On one helix of the target sits a phenylalanine that a binder can reach from several sides, in a patch that mixes greasy side chains with acidic ones. The target is a DUF1330 domain-containing protein from Gammaproteobacteria.

Target sequence: MRKTLLIIFTFIYAAAVLADDHKVVPGKEVGEFHYIKATNPLNIVAAADKFMASDCGKNWKAQTGANVVLMQLQGSGMSHFFYVGFSDYEKMELGQKLANCVENFEFIQTIGANSHSDLYYNRIGELSLQRGDWTKDSIFFKYDLYVEAPKAAEYAQAWSKMTNAIGGPGSAGLVTHFTGNGYASHFAFVGASSLSELTSETKDAFASEAFAEFSQAVSGYRKVQNVMTVTPLKAW

The binder is a 79-residue minibinder that meets it with two helices and the loop between them.

Starting binder sequence: SEDEQFLSAFRFMFNYMFNRFGAFADDYNPDNFKALLSRLDLNDRQRDQLRQFLEELREEYPDLDDDFFDALLDWLDER

Here is the predicted structure of the unmutated complex.
């Protein structure tokens, strides 16, 4: 009886902790994704520091509420991307107007001087679905996905079901692209506190029945184009 | 080369700004480019290269206002 009660309390406590890890909900942010292949990433960080400290950069951030994060990539032809997140597309549009300043032009020129500028590309998209708070994670797997356009809503439902069933303490998200979506219409991400946790949780997820059912349901219309790690290096 | 890197950085910046703000180009003011060029401390060779690049760019984008390119080219000639 005492062992049974202890097991029940342990199970209830563990279930409560897992229930606090959240459900997939609609995302709260939209963003720009600026991909670069850096030749001198320290100069790029310094250029971002300079822009964000400038009068133009301060005004831009204050009015838009933008979240700027430089992400390092492994397993991609690109080395980094800047994520520039906004609460909505009206804020993104305002940001484009306010960034028409010499300090931003200098920042962009410095990126061009410190990267393989002919490889640059960007995307606009939105965090359509999220679980948890990705800003608290230290490393991610990022899955570039091509989903046939008529199946986008069906895919989002299947992804949400799978992600809720697997659970876990890390963040997850599904980003839908408006632009540059010929290669990848979406990307998904899963975050963790460390590479060892990320890989362990990913192995467990891939071994689960929920993932097997998801994979079988979507395999006819979704292709994984690439998988990479993403490591946030600095936020402004 | 060093010259190719310089032009590549400017081509990247100009194409980025043109593509990002190109739908708004009717109101675009060259003063921001003049201010940028003033900050970069260009040598005579770099000025000559940029002049040639701007002439090529004018030919590539015939719908842009010639006054924009003329203002930048005149500014380079004064420097």
């Amino acid at each position: 009886m005492r062992k049974t009660l202890l097991i029940i309390f342990t199970f209830i406590y563990a279930a409560a902790v897992l229930a606090d890890d959240h459900k997939v909900v609609p995302g709260k942010e939209v963003g720009e994704f600026h991909y670069i292949k850096a030749t001198n990433p320290l100069n790029i960080v310094a250029a971002a520091d300079k822009f964000m400290a400038s009068d133009c950069g301060k005004n831009w951030k204050a009015q838009t509420g933008a979240n700027v994060v430089l992400m390092q990539l492994q397993g991609s032809g690109m080395s980094h991307f800047f994520y520039v997140g906004f609460s909505d597309y009206e804020k993104m549009e305002l940001g484009q107007k306010l960034a028409n300043c010499v300090e931003n032009f200098e920042f962009i020129q410095t990126i061009g001087a410190n990267s393989h500028s002919d490889l640059y590309y960007n995307r606009i998209g939105e965090l359509s679905l999220q679980r948890g708070d990705w800003t608290k994670d230290s490393i991610f797997f990022k899955y570039d996905l091509y989903v046939e356009a008529p199946k986008a809503a069906e895919y989002a439902q299947a992804w949400s079901k799978m992600t809720n069933a697997i659970g876990g303490p890390g963040s997850a998200g599904l980003v839908t692209h408006f632009t540059g979506n010929g290669y990848a219409s979406h990307f998904a991400f899963v975050g963790a506190s460390s590479l060892s946790e990320l890989t362990s949780e990913t192995k467990d997820a891939f071994a689960s029945e929920a993932f097997a059912e998801f994979s079988q349901a979507v395999s006819g219309y979704r292709k994984v184009q690439n998988v990479m790690t993403v490591t946030p290096l600095k936020a402004w | 080369s060093e010259d190719e890197q310089f032009l590549s950085a400017f081509r990247f910046m100009f194409n980025y700004m043109f593509n990002r703000f190109g739908a708004f180009a009717d109101d675009y003011n060259p003063d921001n480019f003049k201010a940028l060029l003033s900050r970069l401390d260009l040598n005579d060779r770099q000025r000559d290269q940029l002049r040639q690049f701007l002439e090529e760019l004018r030919e590539e984008y015939p719908d842009l206002d010639d006054d924009f390119f003329d203002a930048l080219l005149d500014w380079l000639d004064e420097r």

That phenylalanine is the target's Phe105. In the starting model, the binder's Met17, Tyr28, Asn32 and Leu36 all touch it. Nearby, the binder's Phe12 lies against the target's Ile108, Ile111 and Gly112, while its Arg39 pairs with the target's Glu103 and Glu106. The structures and the effects of each mutation are inferred from computed models; none is measured.

### Mutant 1: positions 20 and 32

Would p.Arg20Ala with p.Asn32Thr make the binder better? Probably not; predicted binding looks unchanged, and the starting design remains the current lead. In the loop, Arg20 loses its salt bridge with the target's Glu32, and Ala20 makes no steady contact. On helix 2, Asn32 hydrogen-bonds to the target's Asn100, including its backbone; Thr32 gives that up but touches Val102 and still rests on Phe105. Keeping the Phe105 contact may help offset the lost polar ones.

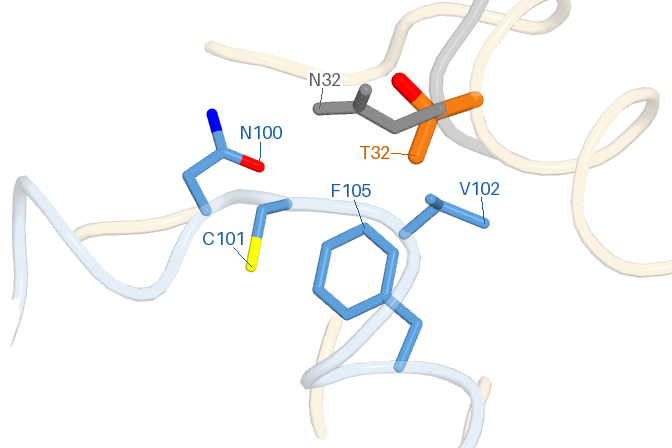
Close-up of p.Asn32Thr, with the old side chain gray, the new one orange and the target's Asn100, Cys101, Val102 and Phe105 blue. Only one of the repeated predictions is pictured each time, with dashes for its possible hydrogen bonds; only those that persist from model to model count as bonds in the text.

### Mutant 2: positions 9 and 16

Does p.Ala9His with p.Tyr16Met weaken the interaction between the binder and the target? Yes, the model predicts a weaker one, so the current lead stays. Both residues are on helix 1. Ala9 sits against the target's Gly112 and Ala113, and Tyr16 against His34, Ile108 and Tyr120. The mutant's placement is too uncertain to read new contacts. Histidine's bulk may suit the small Gly112 and Ala113 poorly, but the two mutations are not separated.

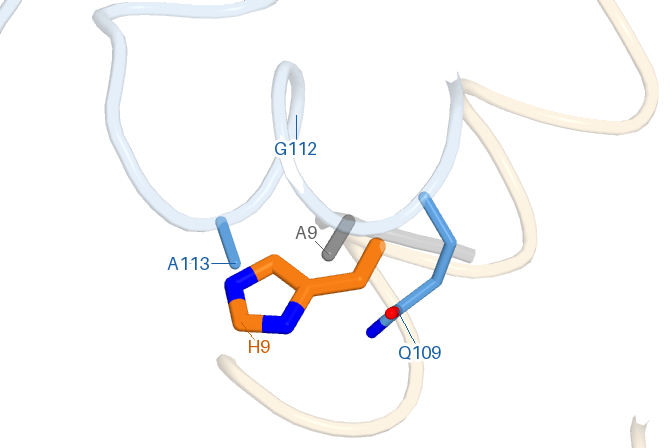
Close-up of p.Ala9His with the target's Gln109, Gly112 and Ala113.

### Mutant 3: position 20

Estimate whether p.Arg20Glu improves, impairs or maintains binding. It likely maintains it, and the current lead is kept. The salt bridge to the target's Glu32 goes, as it must when the charge flips. Glu20 instead touches the target's Tyr120 and hydrogen-bonds to Asn122, while the binder's Phe21 gains contacts with Glu32, His34 and Ile124. The new contacts may make up for the lost charge pair.

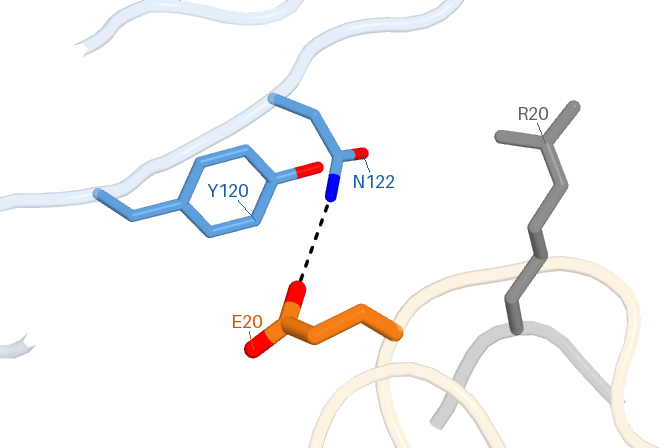
Close-up of p.Arg20Glu, the old binder laid onto the new pose, with the target's Tyr120 and Asn122.

### Mutant 4: position 12

True or false: the p.Phe12Leu variant binds the target less tightly than the current lead does. True, according to the prediction, and the mutation is not carried forward. On helix 1, Phe12 touches the target's Ile108, Ile111, Gly112, Ser117 and Tyr120. No reliable pose shows what Leu12 does instead. Leucine is smaller and lacks the aromatic ring, so it probably fills this greasy site less well.

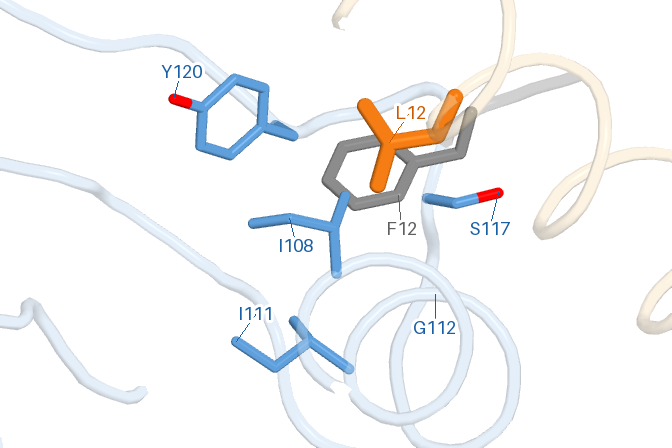
Close-up of p.Phe12Leu with the target's Ile108, Ile111, Gly112, Ser117 and Tyr120.

### Mutant 5: position 16

Is binding better after p.Tyr16Phe, or not? Better, yes, by prediction, and this mutant becomes the current lead. Phe16 touches the same three target residues as Tyr16 did: His34, Ile108 and Tyr120. The only chemical difference is the lost hydroxyl, which had no hydrogen bond to the target in the model. Removing an unpaired polar group from a largely greasy contact plausibly helps.

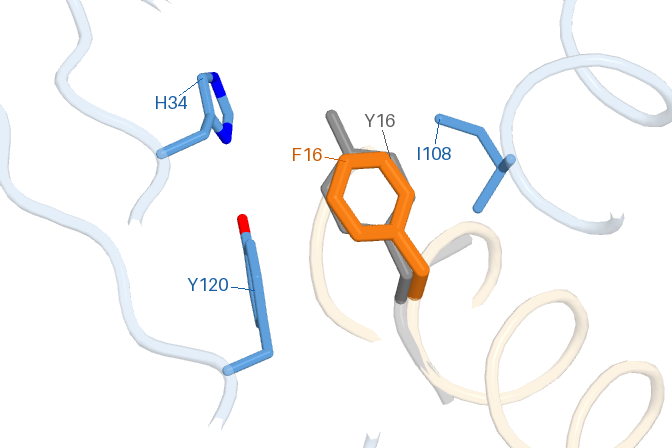
Close-up of p.Tyr16Phe with the target's His34, Ile108 and Tyr120.

### Mutant 6: position 8

Would p.Ser8Arg make the binder better? Probably not; predicted binding looks unchanged, and the current lead stays. Near the start of helix 1, Ser8 hydrogen-bonds to the target's Ser117, whereas Arg8 only grazes it. Elsewhere, the binder's Arg20 picks up a contact with the target's Gln96. The Ser117 hydrogen bond is perhaps worth little here.

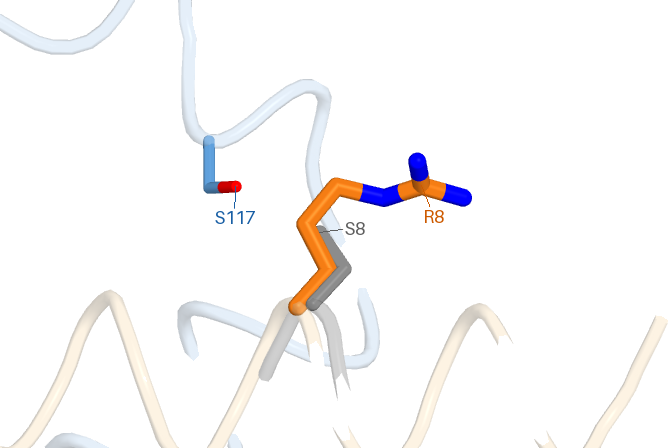
Close-up of p.Ser8Arg with the target's Ser117.

### Mutant 7: positions 13 and 39

Does p.Met13Ile with p.Arg39Val weaken the interaction? Yes, and the predicted loss is large; the current lead is unchanged. Met13, on helix 1, touches the target's Phe105, Ile108 and Gln109. Arg39, on helix 2, lies on Val102 and forms salt bridges with Glu103 and Glu106. The mutant has no dependable pose. Valine carries no charge to pair with those glutamates, which may explain part of the loss, though Met13 changed too.

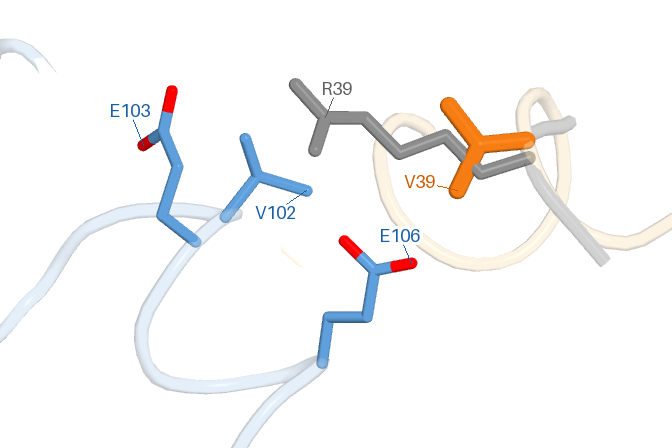
Close-up of p.Arg39Val, the variant laid onto the earlier design's pose, with the target's Val102, Glu103 and Glu106.

### Mutant 8: position 35

Estimate whether p.Ala35Ser improves, impairs or maintains binding. It likely impairs it, so the current lead holds. On helix 2, Ala35 and Ser35 both touch the target's Val102. The binder's Asn32 loses Cys101, but Arg20 gains Gln96 and the backbone of Asp27 gains a hydrogen bond to Asn100. These contacts do not explain the predicted decline.

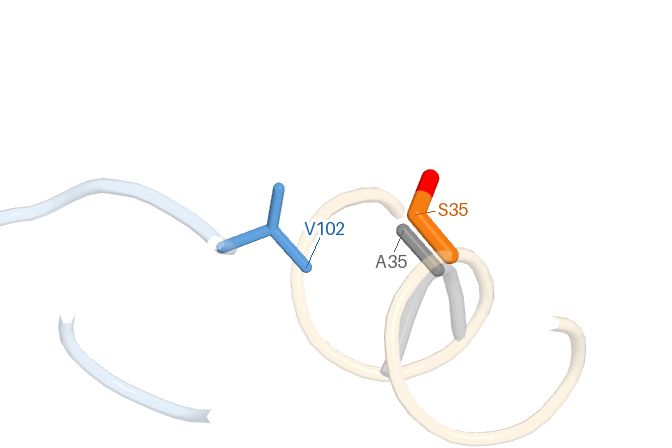
Close-up of p.Ala35Ser with the target's Val102.

### Mutant 9: positions 35 and 39

True or false: the variant with p.Ala35Met and p.Arg39Gln binds less tightly than the current lead. True, and by a wide predicted margin; neither mutation is kept. Ala35 touches the target's Val102, and Arg39 adds its salt bridges to Glu103 and Glu106. The new pose cannot be trusted. Glutamine is polar but neutral, so it cannot replace those charge pairs, a likely contributor that this double mutant does not isolate.

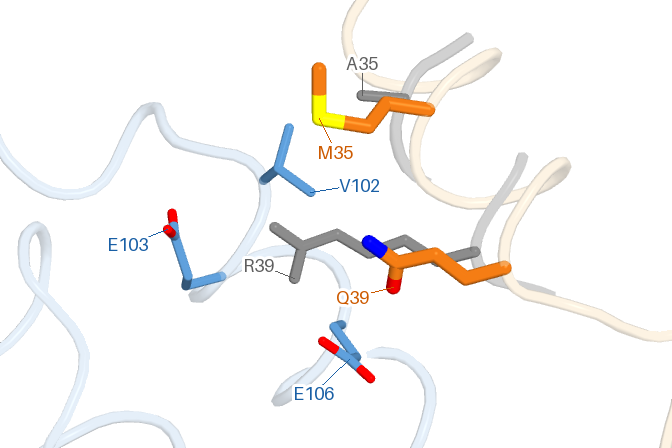
Close-up of p.Arg39Gln and p.Ala35Met with the target's Val102, Glu103 and Glu106.

### Mutant 10: positions 10 and 36

Is binding better after p.Phe10Val with p.Leu36Tyr, or not? Better, yes, and the predicted gain is large; this mutant is the new current lead. On helix 1, residue 10 only brushes the target's Gln109 before and after. On helix 2, Leu36 touches just Glu106, while Tyr36 reaches Val102, Phe105, Glu106 and Gln109 and hydrogen-bonds to Gln109. The binder's Asp27 also gains Lys97 and a backbone hydrogen bond to Asn100, although Ser8 loses its bond to Ser117. Tyrosine's mix of aromatic ring and hydroxyl seems to suit this spot, but the pair was not tested apart.

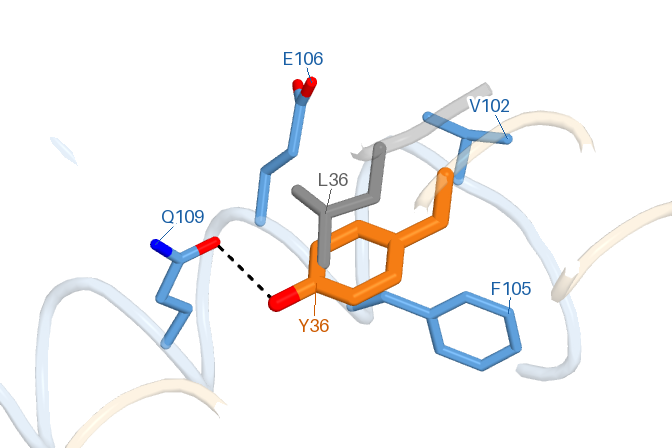
Close-up of p.Leu36Tyr with the target's Val102, Phe105, Glu106 and Gln109.

### Mutant 11: positions 20 and 27

Would p.Arg20Tyr with p.Asp27Phe make the binder better? Probably not; it looks worse in the prediction, and the current lead stays. Both sit in the loop. Arg20 leaves the target's Gln96, and Tyr20 touches Glu32, His34 and Asn122, with a hydrogen bond to Glu32. Asp27 gives up Lys97 and its backbone bond to Asn100, and Phe27 finds no steady partner. Losing a negative charge beside Lys97 may cost more than Tyr20 returns, though the two are not separated.

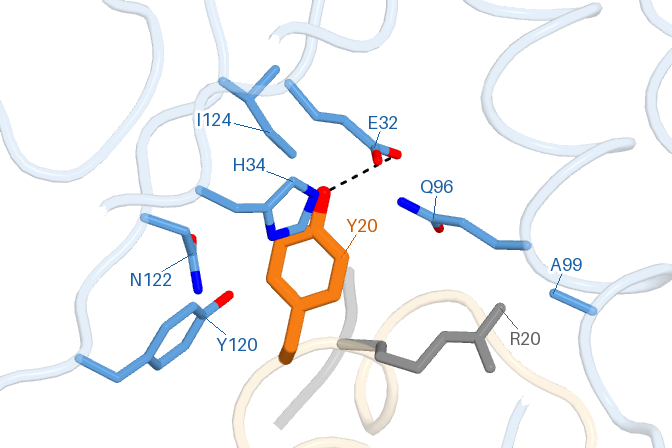
Close-up of p.Arg20Tyr with the target's Glu32, His34, Gln96, Ala99, Tyr120, Asn122 and Ile124.

### Mutant 12: position 35

Does p.Ala35Glu weaken the interaction? No, it is predicted to be essentially unaffected, and the current lead remains. Ala35 merely grazes the target's Val102, and the longer Glu35 makes a fuller contact. Against that, the binder's Phe21 loses Ile124 and Asp27 loses its backbone bond to Asn100. Gains and losses may roughly cancel.

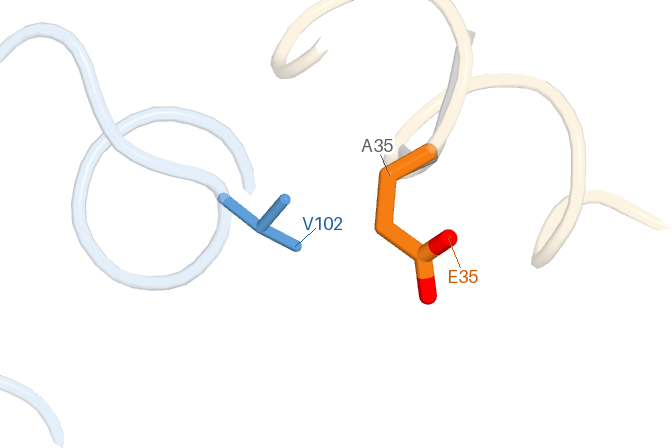
Close-up of p.Ala35Glu with the target's Val102.

### Mutant 13: positions 23 and 28

Estimate whether p.Ala23Thr with p.Tyr28Glu improves, impairs or maintains binding. It likely impairs it, severely, and the current lead is kept. In the loop, Ala23 has no steady target contact and Tyr28 only skims Asn100. The mutant yields no dependable pose. Such slight contacts do not account for so large a predicted loss, nor can it be assigned to either mutation.

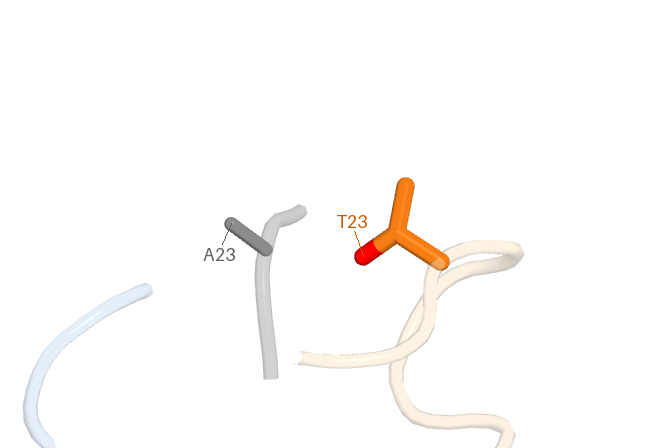
Close-up of p.Ala23Thr, the variant laid onto the earlier design's pose, with no target residue close enough to be drawn.

### Mutant 14: positions 8 and 32

True or false: the variant with p.Ser8Arg and p.Asn32Ala binds less tightly than the current lead. False; predicted binding is roughly equal, and the lead does not change. Arg8 now hydrogen-bonds to the target's Ser117, which Ser8 only grazed. Ala32 drops the bond to the backbone of Asn100 but still touches Phe105. The new polar contact may offset the lost one.

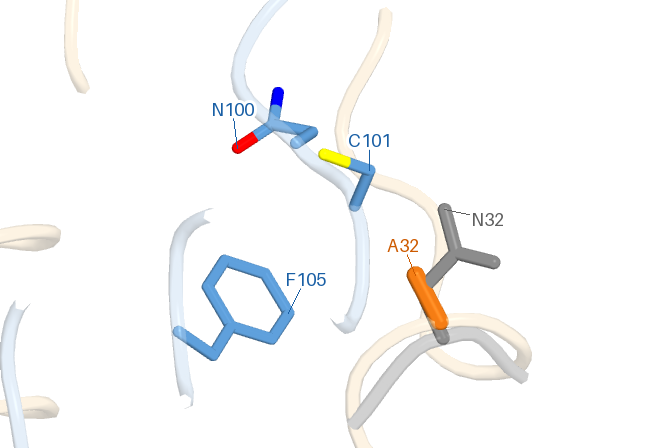
Close-up of p.Asn32Ala with the target's Asn100, Cys101 and Phe105.

### Mutant 15: position 21

Is binding better after p.Phe21Asn, or not? Not; it is predicted to be much worse, and the current lead stands. In the loop, Phe21 rests on the target's Ile124. No trustworthy pose exists for Asn21. A smaller, polar side chain is a poor match for greasy Ile124, though that one contact hardly explains the size of the loss.

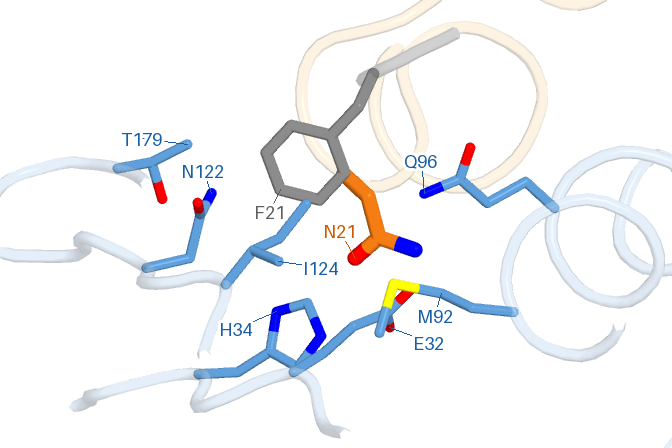
Close-up of p.Phe21Asn, the variant laid onto the earlier design's pose, with the target's Glu32, His34, Met92, Gln96, Asn122, Ile124 and Thr179.

### The best design and what the target wants

The overall best is mutant 10, which carries p.Phe10Val, p.Tyr16Phe and p.Leu36Tyr and is predicted to bind far better than the start.

Final binder sequence: SEDEQFLSAVRFMFNFMFNRFGAFADDYNPDNFKAYLSRLDLNDRQRDQLRQFLEELREEYPDLDDDFFDALLDWLDER

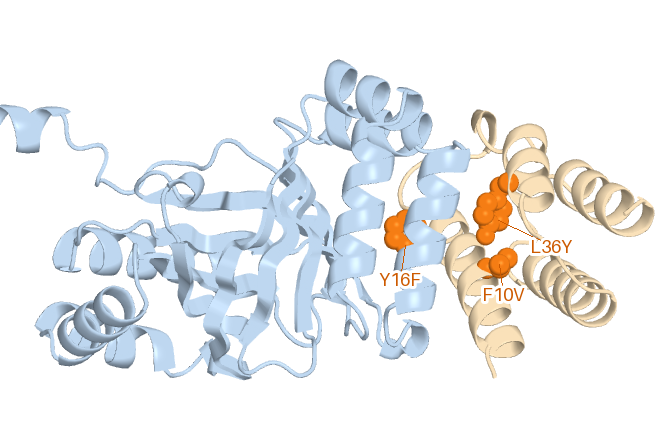
The whole final complex, with the target pale blue, the binder pale orange and the side chains that differ from the start shown as orange spheres.

The predictions favor a greasy, aromatic face on helix 1. Position 12 wants phenylalanine rather than leucine, and position 16 prefers phenylalanine to tyrosine. Position 9 probably needs to stay small, though histidine was tried only alongside another change.

On helix 2, tyrosine at position 36 looks like the strongest asset, with the caveat that position 10 changed with it. Arginine at 39 is best kept facing the target's glutamates: both mutants lacking it fare far worse, each with a second mutation. Position 35 tolerates glutamate but not serine, for no clear reason. Position 32 is forgiving as long as Phe105 stays covered.

In the loop, keep phenylalanine at 21, and be wary of changing Tyr28 or Asp27, whose effects were never isolated. Positions 8 and 20 accept varied side chains with little predicted change, so effort is better spent elsewhere.